User: Here is the target, a type-1 domain of human thyroglobulin: PTTCEKSRTSGLLSSWKQARSQENPSPKDLFVPACLETGEYARLQASGAGTWCVDPASGEELRPGSSSSAQC

And here is the starting antibody Fv: VH: EVQLVESGGGLVKPGGSLRLSCAASGFTFSYFSMHWVRQTPEKRLEWVATISKDGSSTYFPDSVKGRFTISRDNAKNSLYLQMNSLRAEDTAVYYCARNVDLEGFPGLYDMDVWGQGTTVTVSS VL: DIVMTQTPLSLSVTPGQPASISCKSSQRLVPLYGLSLLNWYLQKPGQSPQLLIYYALYRESGVPDRFSGSGSGTDFTLKISRVEAEDVGVYYCMQTSKSPFTFGGGTKVEIK

Here is the predicted structure of the unmutated complex.
């Protein structure tokens, strides 16, 4: 599995544990990385708190604070 | 405390109908997809029905499709199973079970909490 | 339909000894989001089933660490490192990879 796929699995498990233990999960606290069919990160990532652009290979944010699918 | 309590079981003749209820408490019912699972007298477990958290999607195995319907009333924290055209092989203990439904990630089913079960006997 | 086959059908274990239960699927359980969609449940005498292991590998909250799950594809295993009296009951695996969701036939664990 790729770095993105491992991160997605970890994010899902963390979100799953949070949802069950808190009984009332907040969508803003949940983050699961989006992966392409190739296994790389999708360039646009999103959470309940907003969107940002990442490097497809590493998943690292390219421009902190910037968001919008038009800029990726 | 998270609880699921089934009711409505009983003895019914073949071809008859029965409606089961599952009362939920101790959690936010509308965040969870819900399931019915039955246990036969031979102790086999069989999945019977699934309903999404908002009730918009329902799923059944072929063995009950067309005879059973599943519904929910989120305002009353209640889940229902309507069983029609009952057969001897529908005799079982019926359990309801919950499953948190994460937005955007369908298809994950752990069935982490089950009720105590209600017994349905279909017999002449 | 995916047929889930559990072996053995029953197990009689001296307290403190390990136990191992196999669950084999008739088709590969295709992962979803990197997760194998196979769960393990224990039904203790007179009780409803309770979740032990979800998605093949992960212990449910409150389940002792002597329980572990492993496997992928078609071959899955539940291990109990040291069986205790409270572990008596029937263990079931369940796949939710493909509709209809199907359970294994159960493995009865007893103390001898």
């Amino acid at each position: 599995p790729t770095t993105c796929e491992k991160s997605r699995t970890s994010g899902l498990l963390s979100s799953w544990k949070q949802a069950r233990s808190q009984e009332n999960p907040s969508p803003k606290d949940l983050f699961v990385p989006a992966c392409l069919e190739t296994g790389e990160y999708a360039r646009l990532q999103a959470s309940g708190a907003g969107t940002w652009c990442v490097d497809p290979a590493s998943g690292e944010e390219l421009r902190p604070g910037s968001s919008s699918s038009a800029q990726c | 405390e998270v609880q699921l309590v089934e009711s409505g079981g009983g003895l019914v003749k073949p071809g008859g109908s029965l409606r089961l209820s599952c009362a939920a408490s101790g959690f936010t019912f509308s965040y969870f997809s819900m399931h019915w699972v039955r246990q036969t007298p031979e102790k086999r477990l069989e999945w019977v029905a699934t309903i999404s958290k908002d009730g918009s999607s329902t799923y059944f195995p072929d063995s009950v499709k067309g005879r059973f319907t599943i519904s929910r009333d989120n305002a009353k924290n209640s889940l229902y199973l309507q069983m029609n055209s009952l057969r001897a092989e529908d005799t079982a203990v019926y359990y309801c079970a919950r499953n948190v439904d994460l937005e955007g990630f369908p298809g994950l089913y752990d069935m982490d909490v089950w009720g105590q079960g209600t017994t349905v006997t279909v017999s002449s | 339909d995916i047929v889930m086959t559990q072996t053995p059908l029953s197990l009689s274990v001296t307290p403190g000894q390990p136990a191992s239960i196999s669950c084999k699927s008739s088709q590969r359980l295709v992962p979803l989001y990197g997760l194998s969609l196979l769960n393990w449940y224990l039904q203790k005498p007179g009780q409803s089933p309770q979740l032990l292991i979800y998605y093949a590998l992960y212990r449910e909250s409150g389940v002792p660490d002597r329980f572990s799950g492993s496997g992928s594809g078609t071959d899955f295993t539940l291990k109990i490192s040291r069986v205790e009296a409270e572990d008596v009951g029937v263990y079931y695996c369940m796949q939710t990879s493909k509709s209809p969701f199907t359970f294994g036939g159960g493995t009865k664990v007893e103390i001898k």

Which part of the target is involved?

Reply: The site includes a helical stretch bearing target Glu5, Lys6, Arg8, Thr9, Leu12, Leu13, Ser15, Trp16, Ala19 and Arg20, together with Pro1 and a mostly looped region from Asn24 to Pro33. Numbering is sequential along each chain. Every structure and outcome here is computed by a prediction model, not measured in a laboratory. The starting antibody has no reliable predicted position on the target.

User: What does heavy-chain Val100→Trp / light-chain Tyr54→Gln do?

Reply: This mutant ranks worse than the start and is dropped. It enlarges a CDR-H3 side chain and trades a framework aromatic for an amide. Neither design is placed with confidence, so contacts cannot explain the difference.

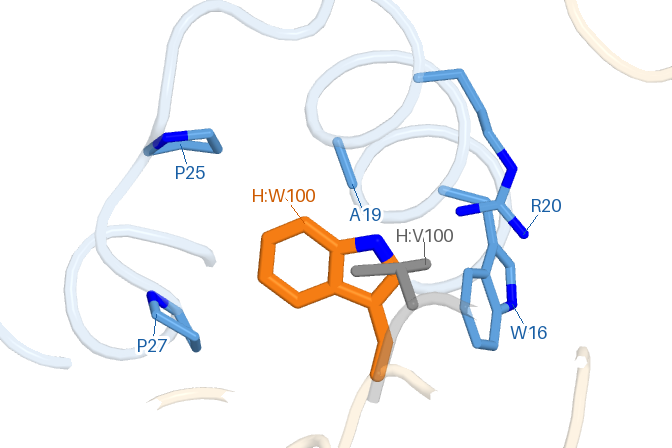
Heavy-chain Val100→Trp is shown with the old side chain gray, the new one orange, and target residues including Trp16, Ala19 and Arg20 blue. Throughout, dashed lines are the polar contacts of just the one model drawn; a bond that most other predictions lack is treated as absent in the text.

User: And heavy-chain Lys53→Ser / light-chain Gly34→Leu?

Reply: It is predicted to bind better and becomes the best design so far. A credible pose appears, with light-chain Leu34 in CDR-L1 resting against target Pro1, Glu5 and Lys6. Unlike glycine, leucine can cover a proline ring and the carbon stems of charged side chains, which may anchor the loop. Heavy-chain Ser53 in CDR-H2 makes no consistent contact, but an indirect contribution remains possible.

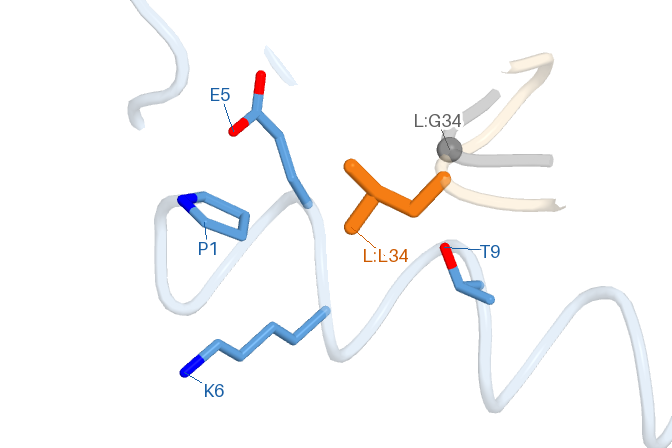
Light-chain Gly34→Leu is shown with target Pro1, Glu5, Lys6 and Thr9.

User: What about heavy-chain Leu102→Tyr / light-chain Tyr54→Trp?

Reply: The pair is predicted to be harmless, ranking about level, and is not kept. In CDR-H3, tyrosine retains leucine's contacts with target Ser15 and Trp16 and adds Ala19 and Pro27. The framework tryptophan lies against target Leu13 and Trp16, whereas tyrosine only grazed Lys17 and Arg20. Other contacts come and go, with heavy-chain Phe105 losing target Val32 and heavy-chain Leu108 losing target Leu12, so gains and losses may cancel.

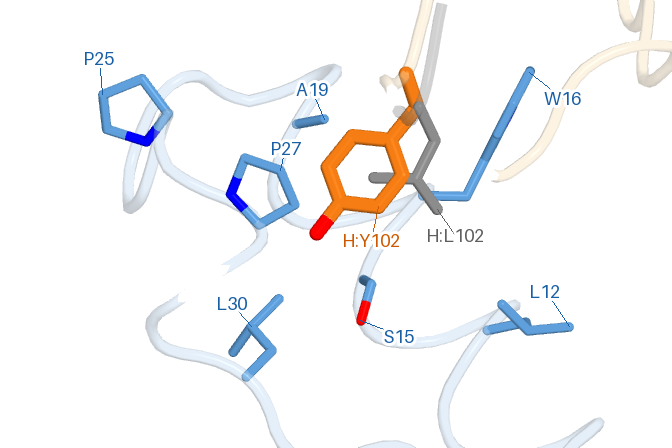
Heavy-chain Leu102→Tyr is shown with target Ser15, Trp16, Ala19 and Pro27.

User: How does heavy-chain Tyr31→Trp / Val100→Asp fare?

Reply: It ranks far worse than the best design so far, and the pose becomes uncertain. Tyr31 in CDR-H1 only brushed target Pro25, but Val100 sat against target Trp16, Ala19 and Arg20. Burying a charge there is plausibly costly despite the nearby arginine, though the bulkier CDR-H1 ring may also matter.

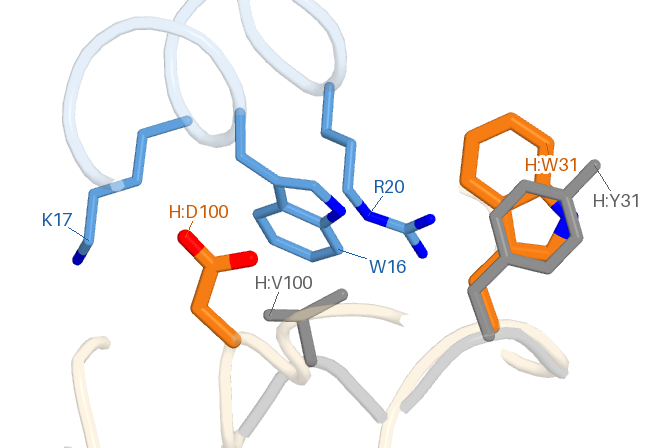
Heavy-chain Tyr31→Trp / Val100→Asp is shown with target Trp16, Lys17 and Arg20, the old binder overlaid on the new pose.

User: And heavy-chain Glu103→Ile / light-chain Tyr33→Asn?

Reply: This mutant is predicted to bind worse, with no dependable placement. Heavy-chain Glu103 in CDR-H3 had no stable contact. Light-chain Tyr33 in CDR-L1 lay against target Arg8 and Leu12 and made a backbone hydrogen bond to Thr9. Asparagine probably cannot cover the same surface as the ring.

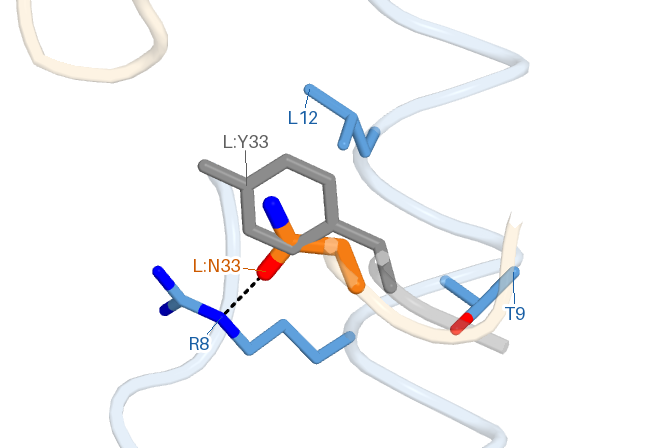
Light-chain Tyr33→Asn is shown with target Arg8, Thr9 and Leu12.

User: What happens with light-chain Leu34→Met / Glu60→Asn?

Reply: It ranks worse and has no clear pose. Glu60 in CDR-L2 formed a salt bridge with target Arg20, which neutral asparagine cannot reproduce. The more flexible methionine may also fit less snugly than leucine against target Pro1, Glu5 and Lys6.

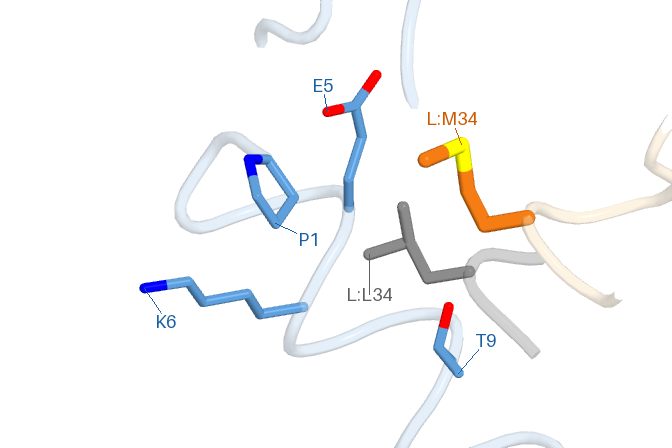
Light-chain Leu34→Met is shown with target Pro1, Glu5, Lys6 and Thr9.

User: And light-chain Leu34→Thr / Tyr55→Lys?

Reply: The pair is predicted to be very harmful, leaving the placement unresolved. Threonine offers less reach toward the target's N-terminus. In CDR-L2, lysine removes a ring that contacted target Trp16 and brings positive charge toward a helix already carrying Lys17 and Arg20. Either change could be responsible.

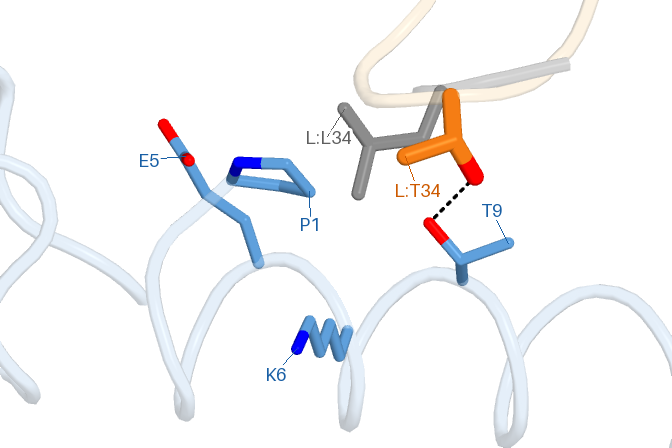
Light-chain Leu34→Thr is shown with target Pro1, Glu5, Lys6 and Thr9.

User: What about heavy-chain Asn99→Thr / heavy-chain Leu102→Phe / light-chain Leu34→Gly?

Reply: It ranks worse, without a trustworthy pose. In CDR-H3, Asn99 had no regular contact, while Leu102 met target Ser15 and Trp16. Since an aromatic at heavy-chain 102 was tolerated earlier, losing the light-chain leucine's contacts seems the likelier cause.

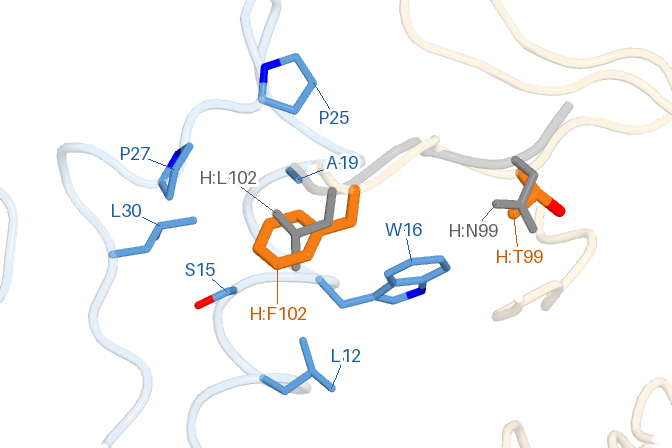
Heavy-chain Asn99→Thr / Leu102→Phe is shown with target residues including Ser15, Trp16 and Ala19.

User: And heavy-chain Asp110→Trp / light-chain Leu34→Ile / light-chain Tyr55→Ile?

Reply: This mutant is predicted to bind far worse and cannot be placed reliably. Heavy-chain Asp110 in CDR-H3 touched target Trp16 and paired with Arg20, and tryptophan replaces its charge with considerable bulk. The isoleucines change the branching beside the target's N-terminus and remove a ring beside target Trp16. Their separate effects are unknown.

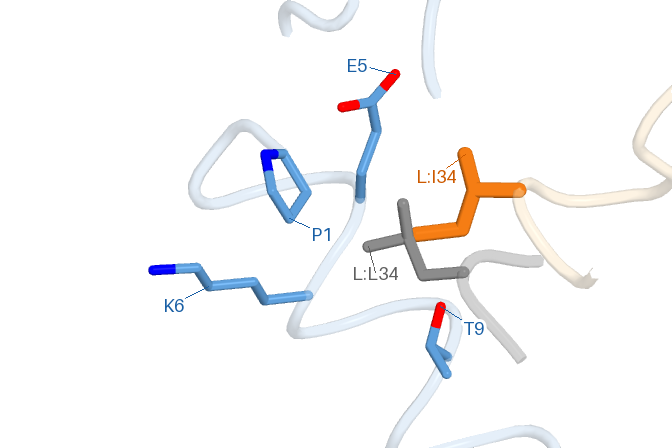
Light-chain Leu34→Ile is shown with target Pro1, Glu5, Lys6 and Thr9.

User: How about heavy-chain Tyr31→Val / Leu108→Met / Asp110→Tyr?

Reply: It ranks far worse, and its pose is uncertain. Tyr31 skimmed target Pro25, Leu108 in CDR-H3 leaned on target Leu12, and Asp110 met target Trp16 and Arg20. Both mutants with a large ring at heavy-chain 110 fare badly, which suggests crowding, although neither isolates that replacement.

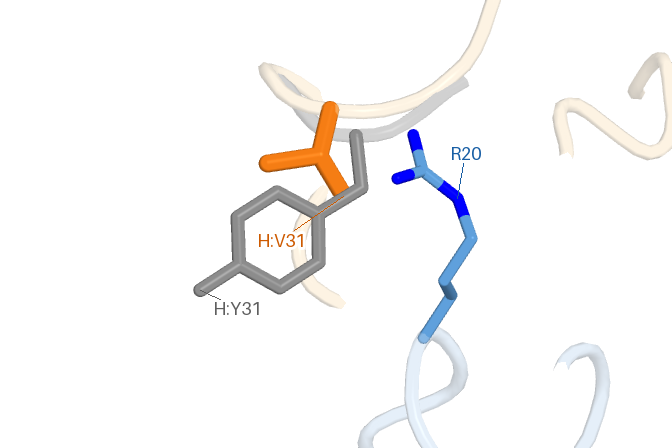
Heavy-chain Tyr31→Val is shown with target Arg20, the old binder overlaid on the new pose.

User: And heavy-chain Glu103→Gly / light-chain Glu60→Asp?

Reply: The pair is predicted to be helpful, and both replacements join the best design so far. Light-chain Asp60 keeps the salt bridge to target Arg20, while heavy-chain 103 still makes no lasting contact. The contacts therefore do not explain the gain. A shorter acid may lose less freedom on pairing, or glycine may let CDR-H3 bend more comfortably.

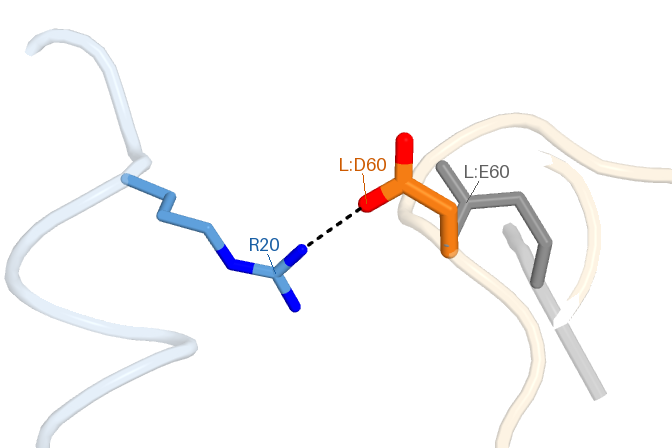
Light-chain Glu60→Asp is shown with target Arg20.

User: What does heavy-chain Leu108→Val / light-chain Leu35→Thr / light-chain Tyr55→Val do?

Reply: It is predicted to bind far worse, with no settled placement. Heavy-chain Leu108 covered target Leu12 and Trp16, light-chain Leu35 in CDR-L1 covered target Thr9 and Leu13, and light-chain Tyr55 met target Trp16. All three side chains shrink, probably leaving the helix's hydrophobic face poorly covered.

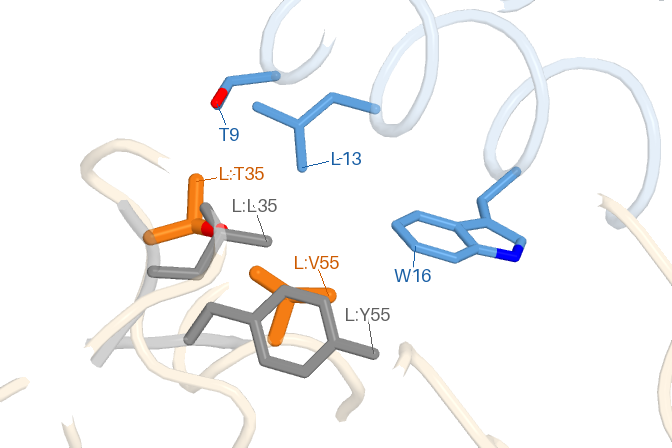
Light-chain Leu35→Thr / Tyr55→Val is shown with target Thr9, Leu13 and Trp16.

User: And heavy-chain Thr28→Ser / Phe105→Met / Leu108→Ile?

Reply: It ranks worse, although it retains a defined pose. In CDR-H3, Met105 keeps target Arg8 and Leu12 but loses Val32, and Ile108 keeps target Trp16 but loses Leu12. Ser28 in CDR-H1 grazes target Asn24, as threonine did, and now Pro25. Light-chain Tyr33 also loses target Leu12. Thinner coverage of that leucine may outweigh gains such as a backbone hydrogen bond from heavy-chain Val100 to target Trp16.

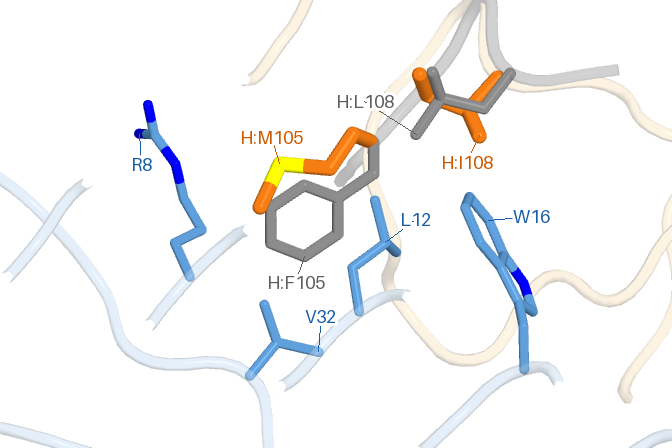
Heavy-chain Phe105→Met / Leu108→Ile is shown with target Arg8, Leu12, Trp16 and Val32.

User: What about heavy-chain Arg98→Asp / light-chain Tyr58→Leu?

Reply: The pair is predicted to be very harmful, and no convincing pose remains. Heavy-chain Arg98 hydrogen-bonded to the backbone of target Arg20, and light-chain Tyr58 in CDR-L2 rested on target Leu13. Aspartate's side chain cannot donate that bond, and the charge reversal might disturb the base of CDR-H3. Losing the ring could add to the cost.

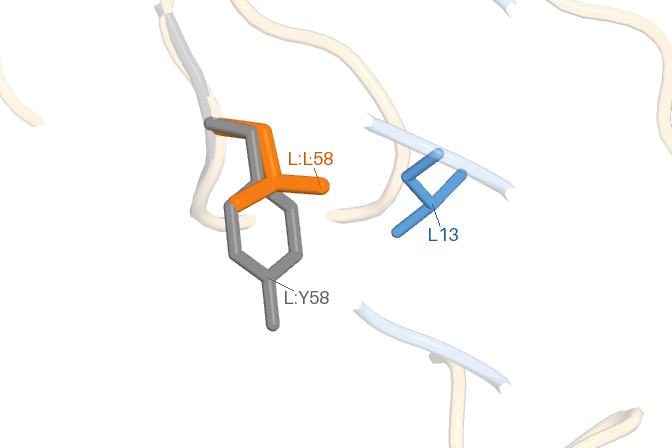
Light-chain Tyr58→Leu is shown with target Leu13, the old binder overlaid on the new pose.

User: And heavy-chain Ser57→Thr / light-chain Val30→Pro?

Reply: This mutant ranks about the same and is not carried forward. The positions, in CDR-H2 and CDR-L1 respectively, have no persistent target contact before or after, which may explain the tolerance. Elsewhere, contacts around target Trp16 and Asn24 shift without apparent net benefit.

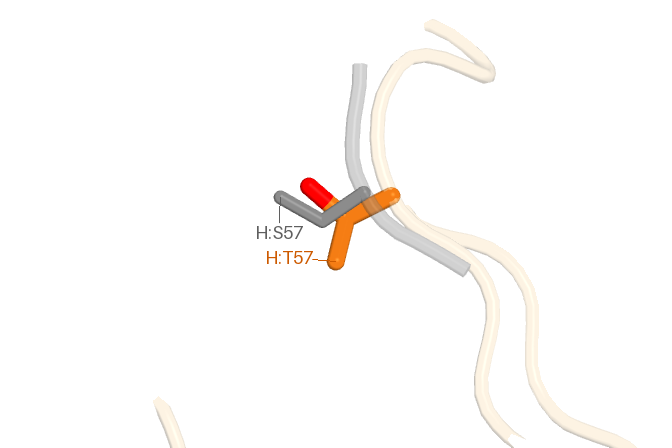
Heavy-chain Ser57→Thr is shown with no target residue near enough to draw.

User: How does heavy-chain Ser52→Asn / Phe105→Tyr / Asp110→Val fare?

Reply: It is predicted to bind better and becomes the best design so far. Val110 gives up the salt bridge to target Arg20 and lies against target Trp16, where a compact nonpolar side chain plausibly suits the indole ring. Tyr105 preserves phenylalanine's contacts with target Arg8, Leu12 and Val32, while position 52 in CDR-H2 still has no steady partner. Target Trp16 also gains heavy-chain Asp112 as a neighbor but loses heavy-chain Leu102 and Leu108 and light-chain Tyr55. No single replacement can take the credit.

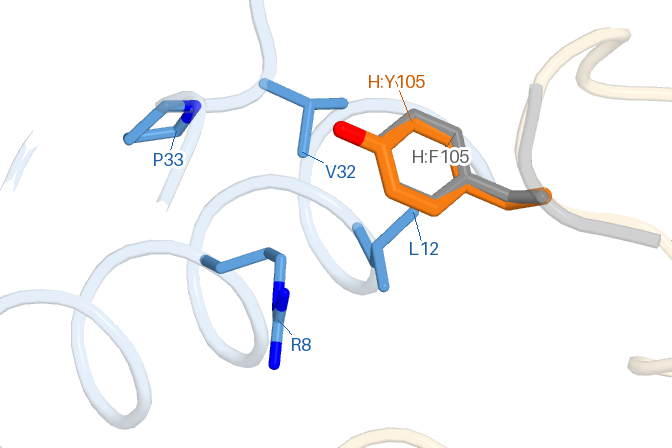
Heavy-chain Phe105→Tyr is shown with target Arg8, Leu12, Val32 and Pro33.

User: And heavy-chain Val110→Asp / light-chain Leu34→Asp?

Reply: It ranks far worse, with an unresolved pose. The heavy-chain reversal removes valine from target Trp16, but earlier designs held a pose with aspartate there. Suspicion falls more on light-chain Asp34, which replaces leucine's cover of target Pro1, Glu5, Lys6 and Thr9 with a charge that Glu5 may repel.

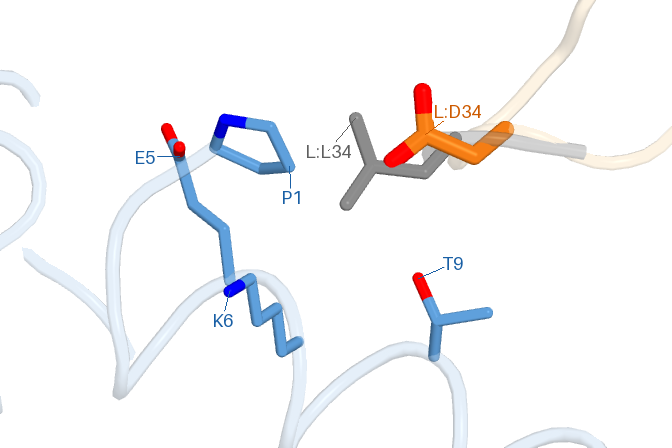
Light-chain Leu34→Asp is shown with target Pro1, Glu5, Lys6 and Thr9.

User: What about heavy-chain Tyr31→Thr / Asp112→Arg?

Reply: This mutant is predicted to bind far worse and has no reliable placement. In the best design so far, Tyr31 lies along target Asn24, Pro25, Ser26 and Pro27, a stretch threonine is unlikely to span. Asp112 in CDR-H3 touches target Trp16 and forms a salt bridge with target Arg20, so arginine there probably turns attraction into repulsion.

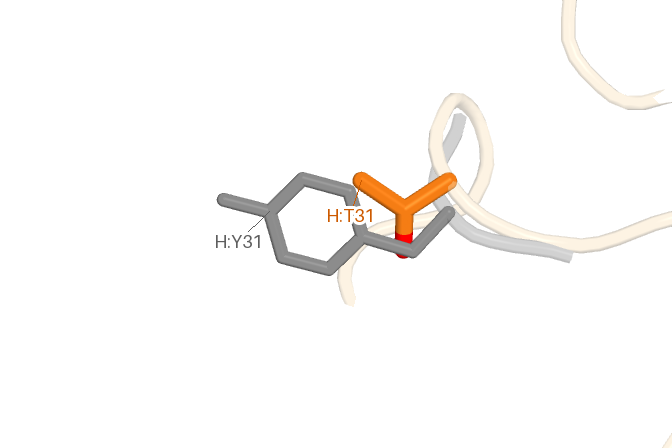
Heavy-chain Tyr31→Thr is shown with the old binder overlaid on the new pose and no target residue near enough to draw.

User: Which design is best overall?

Reply: It carries heavy-chain Ser52→Asn / Lys53→Ser / Glu103→Gly / Phe105→Tyr / Asp110→Val and light-chain Gly34→Leu / Glu60→Asp. It ranks far better than the start, with moderate confidence in its predicted interface.

Its sequence is: VH: EVQLVESGGGLVKPGGSLRLSCAASGFTFSYFSMHWVRQTPEKRLEWVATINSDGSSTYFPDSVKGRFTISRDNAKNSLYLQMNSLRAEDTAVYYCARNVDLGGYPGLYVMDVWGQGTTVTVSS VL: DIVMTQTPLSLSVTPGQPASISCKSSQRLVPLYLLSLLNWYLQKPGQSPQLLIYYALYRDSGVPDRFSGSGSGTDFTLKISRVEAEDVGVYYCMQTSKSPFTFGGGTKVEIK

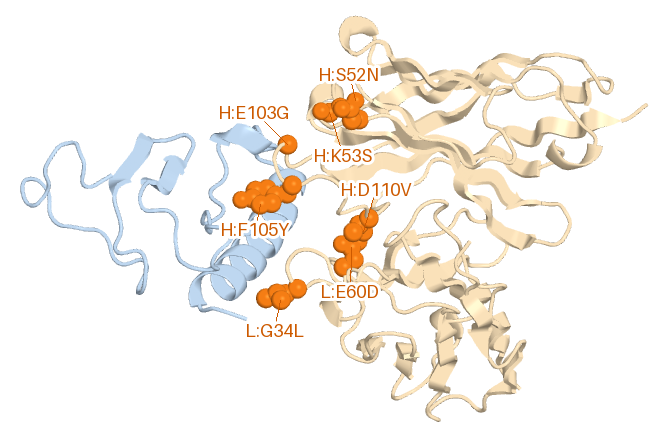
The whole final complex is shown with the target pale blue, the binder pale orange, and side chains that differ from the start as orange spheres.

User: What does this target want from a binder?

Reply: The predictions favor nonpolar cover along the target helix and acids near its Arg20, though each position's preference is inferred from grouped replacements.

On the light chain, they favor leucine at 34 against the target's N-terminus, Tyr33 over target Arg8 and Leu12, and Leu35, Tyr55 and Tyr58 around target Leu13. On the heavy chain, they favor compact valines at 100 and 110 against target Trp16, which light-chain Tyr54 also meets. Heavy-chain Leu108 and an aromatic at 105 cover target Leu12, with the ring reaching target Val32, while heavy-chain Thr28 and Tyr31 hold the target loop around Asn24. Light-chain Asp60 and heavy-chain Asp112 supply the salt bridges to target Arg20.

The predictions argue against charge at heavy-chain 100 or light-chain 34, large rings at heavy-chain 110, smaller side chains over the hydrophobic face, and loss of the acids at light-chain 60 or heavy-chain 112. Even methionine and isoleucine at light-chain 34 or heavy-chain 108 appear only in mutants that rank worse, so leucine remains the favored choice at both.